# A nanobody against a helical face of a DUF7681 protein

A glutamate projects from a helix of the DUF7681 family protein of Enterobacter soli, placing a negative charge right beside a phenylalanine and an isoleucine. This mixed surface is the site for our binder, a nanobody.

Target sequence: MDRLKPNKKYNDEKHNLTARQKNSIARLREISRQFLGQLDKLGSDDADQFWLEIARTDIQTACNAACRAVENSDKTDE

Starting nanobody: QVQLVESGGGLVRTGGSLRLSCAASGSTSGIIFFKWYRQAPGLQREWIATIFVDKPTTYASSVEGRFTGSRENEETVYLYLNNLEPEDTAVYYCEVANKKRRALYWGQGTQVTVSS

Here is the predicted structure of the unmutated complex.
Amino acid sequence: MDRLKPNKKYNDEKHNLTARQKNSIARLREISRQFLGQLDKLGSDDADQFWLEIARTDIQTACNAACRAVENSDKTDE
Amino acid sequence: QVQLVESGGGLVRTGGSLRLSCAASGSTSGIIFFKWYRQAPGLQREWIATIFVDKPTTYASSVEGRFTGSRENEETVYLYLNNLEPEDTAVYYCEVANKKRRALYWGQGTQVTVSS
């Protein structure tokens, strides 16, 4: 009876991610780290610091959205 | 020129809450986002959250669900720190990006100390 207590609004049990989901998230975060690392190398006085900060912001936002897409697969409909 | 003042830091126990403020003044037309960073002694500066003028706030995974950013108006943002842990101890900095001026501005920081 109580095992069927549905959580209709949302399910935020991130510990229940599949191995495939976890691998995808880890890969996305590694790509983001590498991109940020390249931006750091360009952070000399020769590069435009404003546009570098825009680029950092965009990769952080993209990585966050992609990871959420993996985490919020159809399994969260329950 | 844009000036930023962070405030709201302090000493709090584990599990406590604080609200940080970042107020921009001066030539503030053209702000596109505010960012919160933090830096603990001996560590690299860590990105925490980006509060955009016109899209949802984004968070580092380390603070998501515990910290909430909000915008009071075009010149002032807050960062609500909940369920604080000793590892959250740091100086918290606000950064502003201004597209019209093509410039970045930083505040002096505000200290947050979380005791056991």

Every structure and effect here comes from comparing computer predictions, and none is measured. Numbering is sequential along each chain, rather than by an antibody scheme. Each mutant is built on the best design so far, and its substitutions are dropped unless it improves on that design.

## The surroundings of the target's Glu53

F33L with A97E yields a binder predicted to grip the target far less firmly than the starting design. The binder's Phe33 originally rests against the target's Glu53, Ile54 and Thr57, while Ala97 grazes the target's Phe50. The mutant cannot be placed reliably, so its contacts are unknown. Losing a ring or adding an acid to this patch could each be costly.

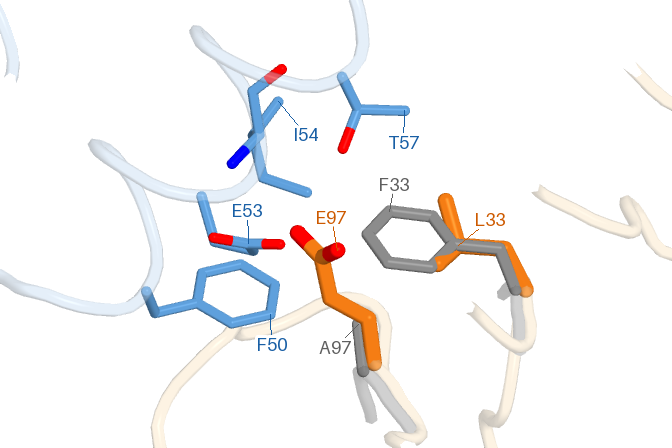
F33L and A97E, overlaid on the earlier pose near the target's Phe50, Glu53, Ile54 and Thr57, with old side chains gray, new ones orange and target residues blue. Each close-up shows one of several predicted models, with close polar atoms joined by dashes; a bond that most other predictions lack is treated as absent in the text.

Relative to the starting design, T50S with E95L makes a much better predicted binder. The binder's Glu95 sat close to the target's Glu53, acid against acid; Leu95 keeps the contact without the charge. Ser50 only skims the target's Thr57 and Gln60, and the pose shifts. Relief of repulsion is a plausible explanation, though neither substitution is tested alone. Both carry forward.

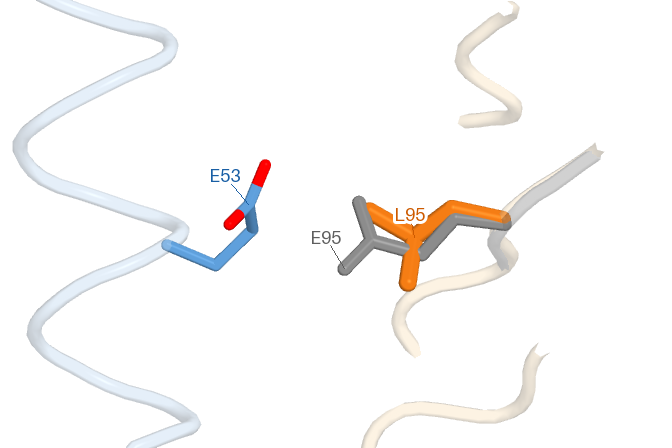
E95L beside the target's Glu53, with the old binder overlaid on the new pose.

For K35E with Y59D, we'd expect far weaker binding than for the best design so far. The binder's Lys35 forms a salt bridge with the target's Glu53 and hydrogen bonds to Thr57 and Gln60, whereas Tyr59 hardly reaches the target's Asn64. No dependable pose emerges, but reversing the lysine's charge would presumably turn attraction into repulsion.

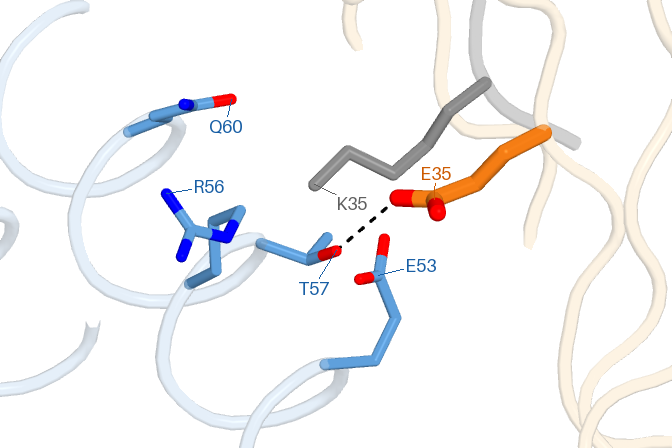
K35E near the target's Glu53, Arg56, Thr57 and Gln60.

## The loops flanking the central contact

R102G with L104F yields a binder modelled to hold the target less firmly. Glycine gives up the salt bridge from the binder's Arg102 to the target's Asp48. Phe104 keeps leucine's contacts with the target's Phe50 and Glu53 and adds Gln49, but the binder's Phe33 loses touch with Glu53. Small gains elsewhere apparently do not compensate.

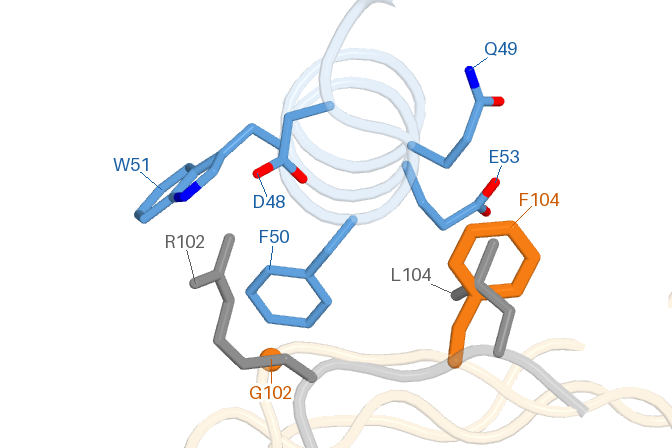
R102G and L104F near the target's Asp48, Gln49, Phe50 and Glu53.

F33N with L104Y makes the nanobody a far poorer binder in the prediction. The binder's Phe33 and Leu104 both lie against the target's Glu53, offering nonpolar surface to Ile54 and Phe50 respectively. A small amide and a bulky phenol may be poor stand-ins, although the mutant's position is too uncertain to tell.

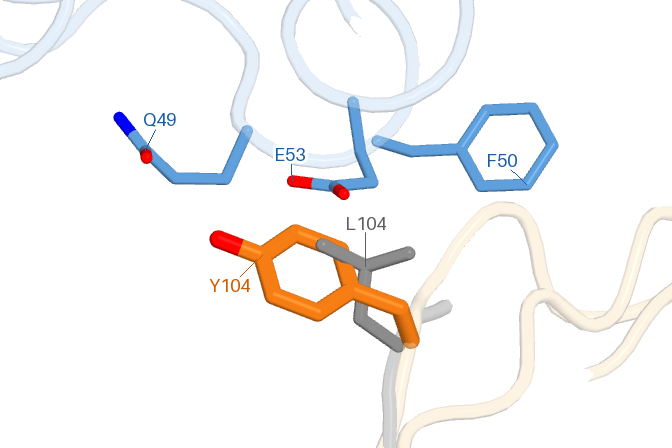
L104Y, overlaid on the earlier pose near the target's Gln49, Phe50 and Glu53.

For F52H with L104G, expected binding is much weaker than that of the best design so far. Histidine puts a more polar ring where the binder's Phe52 meets the target's Thr57, and glycine removes the side chain covering the target's Phe50. There is no trustworthy pose, but lost nonpolar contact is a reasonable guess.

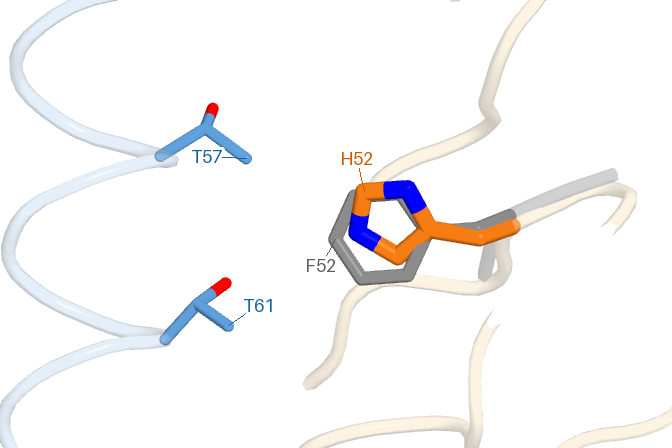
F52H, overlaid on the earlier pose near the target's Thr57 and Thr61.

Y59A with L95N gives a binder predicted to grip less firmly. The binder's Ala59 brushes the target's Asn64 much as tyrosine did, while Asn95 makes only glancing contact with the target's Glu53 in a shifted pose. Asparagine is uncharged too, so the result suggests that leucine's nonpolar bulk may also matter.

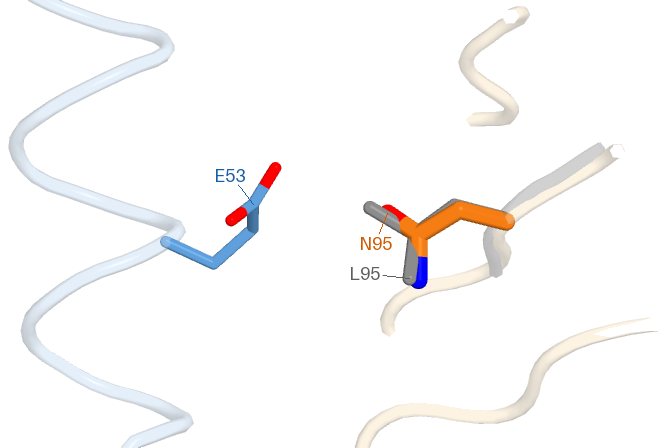
L95N beside the target's Glu53.

Relative to the best design so far, K35P with T58H makes a much poorer predicted binder. Proline cannot reproduce the binder's Lys35 salt bridge and may distort the strand. Histidine adds bulk where the binder's Thr58 meets the target's Thr61 and Asn64. The mutant finds no convincing placement, so neither explanation can be checked.

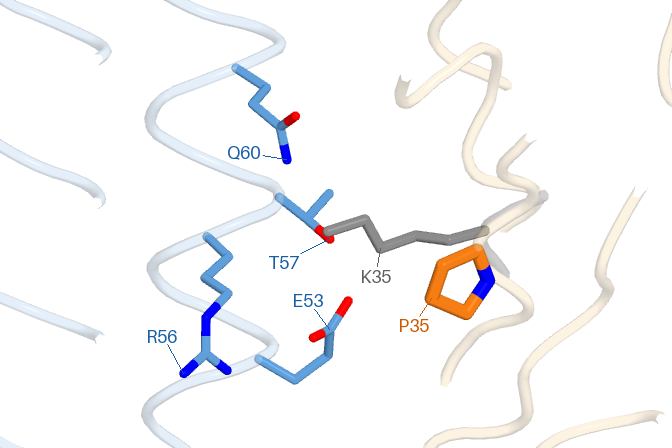
K35P near the target's Glu53, Arg56, Thr57 and Gln60.

For F33Y with A103S, we'd expect far weaker binding. The binder's Tyr33 still leans on the target's Ile54 and Thr57, and now hydrogen bonds to Thr57 and the backbone of Glu53. Ser103, like alanine, only grazes the target's Phe50. These contacts do not explain the drop, a reminder that extra hydrogen bonds need not improve a design.

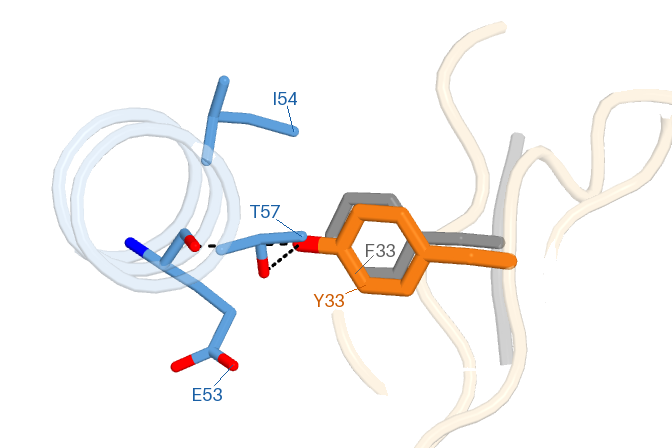
F33Y near the target's Glu53, Ile54 and Thr57.

## The target's Thr61 and Phe50 patches

T58V with K99R yields a binder predicted to grip more firmly than the best design so far. The binder's Val58 keeps threonine's contacts with the target's Thr61 and Asn64, with a methyl replacing the hydroxyl. Arg99 touches the target's Phe50 less than lysine did, and the pose shifts. Valine may be easier to bury, but the contacts do not settle which substitution helps. Both carry forward.

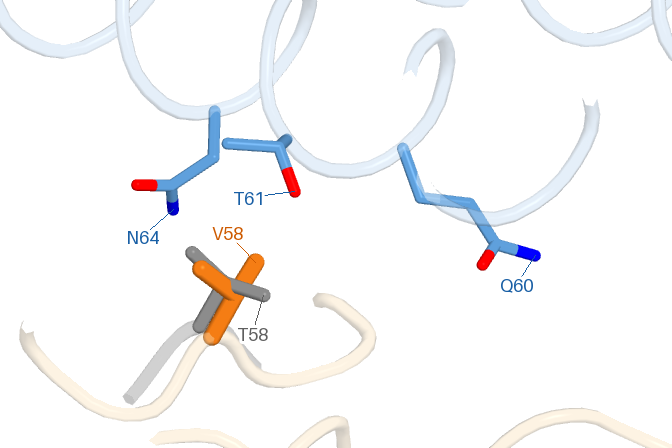
T58V near the target's Gln60, Thr61 and Asn64.

A97L with N98V makes the nanobody a far poorer predicted binder. The binder's Leu97 reaches the target's Phe50 and Ile54 more fully than alanine did, while Val98 stays peripheral. As the pose shifts, the binder's Ile32 gains Phe50, but Phe33 loses Ile54 and Leu104 loses Phe50. The added bulk seems to displace existing contacts.

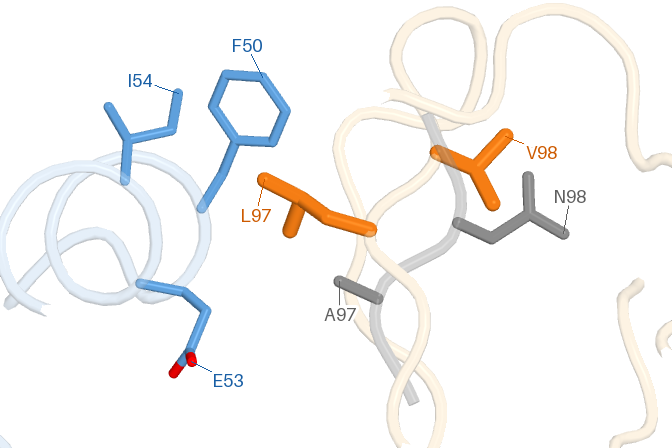
A97L and N98V near the target's Phe50, Glu53 and Ile54.

For N98D with L104F, expected binding is much weaker than for the best design so far. The binder's Asp98 scarcely touches the target, like the asparagine it replaces. Phe104 trades the target's Phe50 for Gln49 while keeping Glu53, and the binder's Phe33 again leaves Glu53. The larger ring may be nudging the helix out of register.

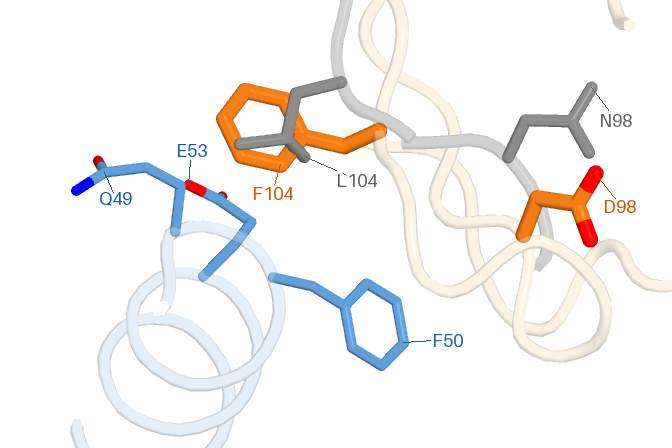
N98D and L104F near the target's Gln49, Phe50 and Glu53.

## The CDR1 and CDR3 side chains facing the helix

L95Y with R99K yields a binder modelled to hold far less firmly. The binder's Tyr95 adds a hydrogen bond to the target's Glu53, and Lys99 settles back against the target's Phe50. However, the binder's Tyr37 loses its own hydrogen bond to Glu53, and Phe33 loses the target's Ile54. The new tyrosine may be crowding its neighbours.

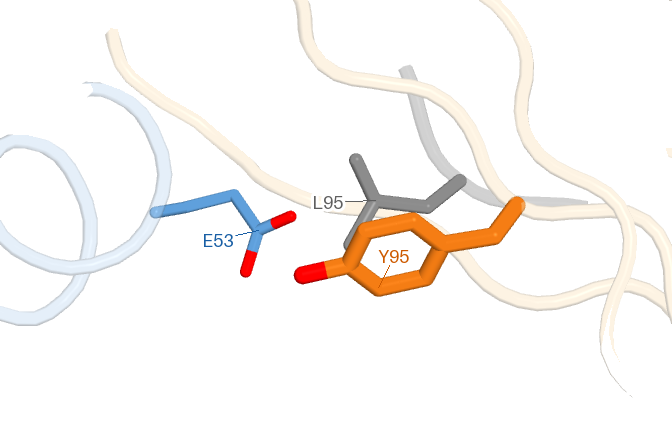
L95Y beside the target's Glu53.

Relative to the best design so far, F33L with R99F makes a poorer predicted binder. The binder's Leu33 retains only the target's Thr57, while Phe99 now covers the target's Phe50 and Ile54. The pose shifts, and the salt bridge from the binder's Arg102 to the target's Asp48 breaks. The new aromatic contact apparently falls short of replacing what is lost.

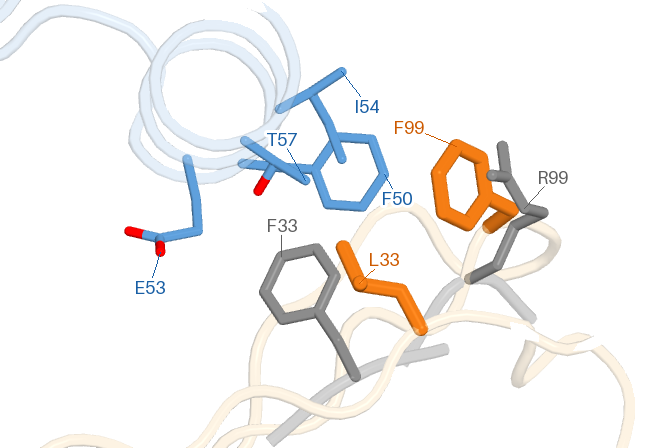
F33L and R99F near the target's Phe50, Glu53, Ile54 and Thr57.

For K35H with A103I, we'd expect far weaker binding. Histidine is shorter than the binder's Lys35 and mostly neutral, so it is probably a poor partner for the target's Glu53. Isoleucine adds bulk where the binder's Ala103 skims the target's Phe50. The predicted arrangement is too uncertain to reveal new contacts.

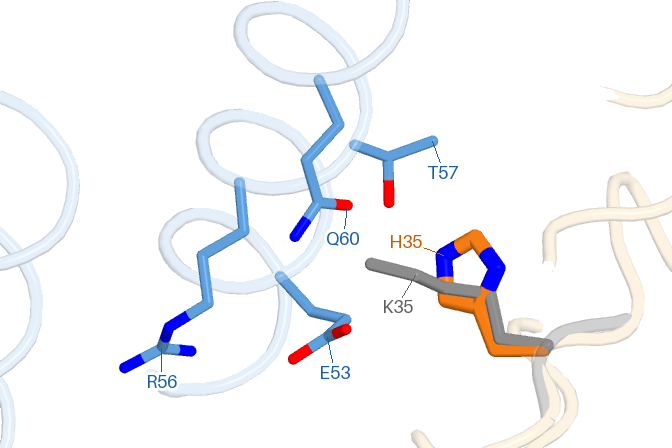
K35H, overlaid on the earlier pose near the target's Glu53, Arg56, Thr57 and Gln60.

V58I with L104F gives a binder predicted to grip much less firmly. Both side chains keep their partners and reach further, the binder's Ile58 to the target's Gln60 and Phe104 to the target's Gln49. Yet the pose shifts and the binder's Phe33 parts from the target's Glu53, as in every mutant containing L104F. That recurrence suggests the ring fits poorly.

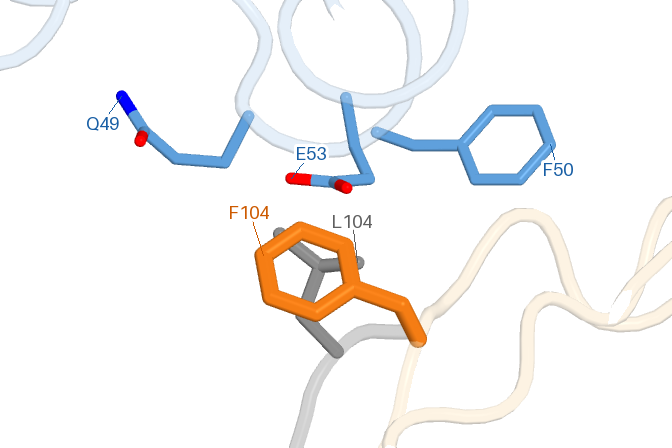
L104F near the target's Gln49, Phe50 and Glu53.

Relative to the best design so far, A97P with N98T makes a poorer predicted binder. The binder's Pro97 and Ile32 gain contact with the target's Phe50, while Thr98 remains marginal. The pose shifts and the binder's Phe33 loses the target's Glu53, so extra contact at Phe50 may again come at the centre's expense.

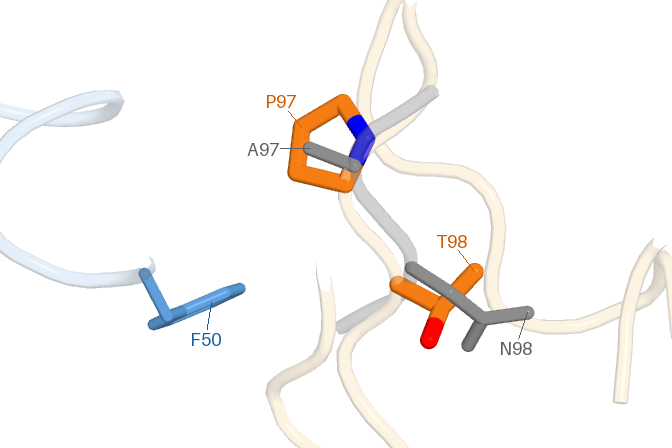
A97P and N98T near the target's Phe50.

## The whole interface

The best design overall carries T50S, T58V, E95L and K99R. It is predicted to bind far better than the starting nanobody, with moderate confidence in the modelled interface.

Final nanobody: QVQLVESGGGLVRTGGSLRLSCAASGSTSGIIFFKWYRQAPGLQREWIASIFVDKPTVYASSVEGRFTGSRENEETVYLYLNNLEPEDTAVYYCLVANRKRRALYWGQGTQVTVSS

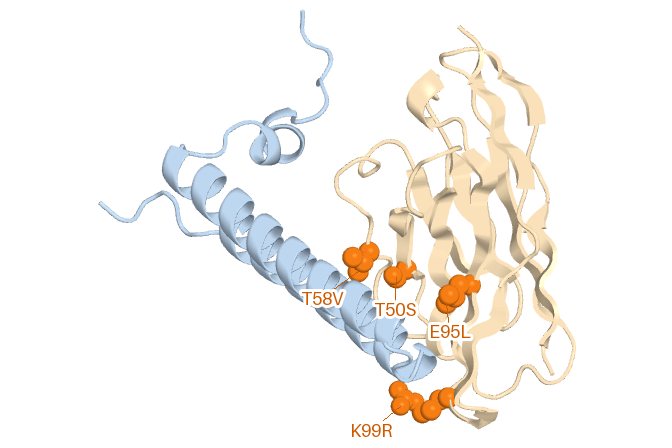
The final complex, with the target pale blue, the binder pale orange and side chains that differ from the start as orange spheres.

The predictions favor a binder organized around the target's Glu53: Lys35 supplies a countercharge, Tyr37 a hydrogen bond, and Leu95 a modest, uncharged neighbour. Along the helix, they favor nonpolar side chains, with the binder's Phe33 on the target's Ile54 and Thr57, Phe52 on Thr57, Trp47 on Gln60, Val58 on Thr61 and Asn64, and Leu104 on Phe50. At the edges, the binder's Arg102 pairs with the target's Asp48, and the binder's Glu64 with the target's Arg68.

Because the substitutions come in pairs, individual preferences remain inferences. Still, the predictions argue against placing acids near the target's Glu53, replacing the binder's Lys35 or Phe33, putting aromatic rings at binder positions 95 or 104, and enlarging Ala97. They favor side chains that fit while leaving the central contacts intact.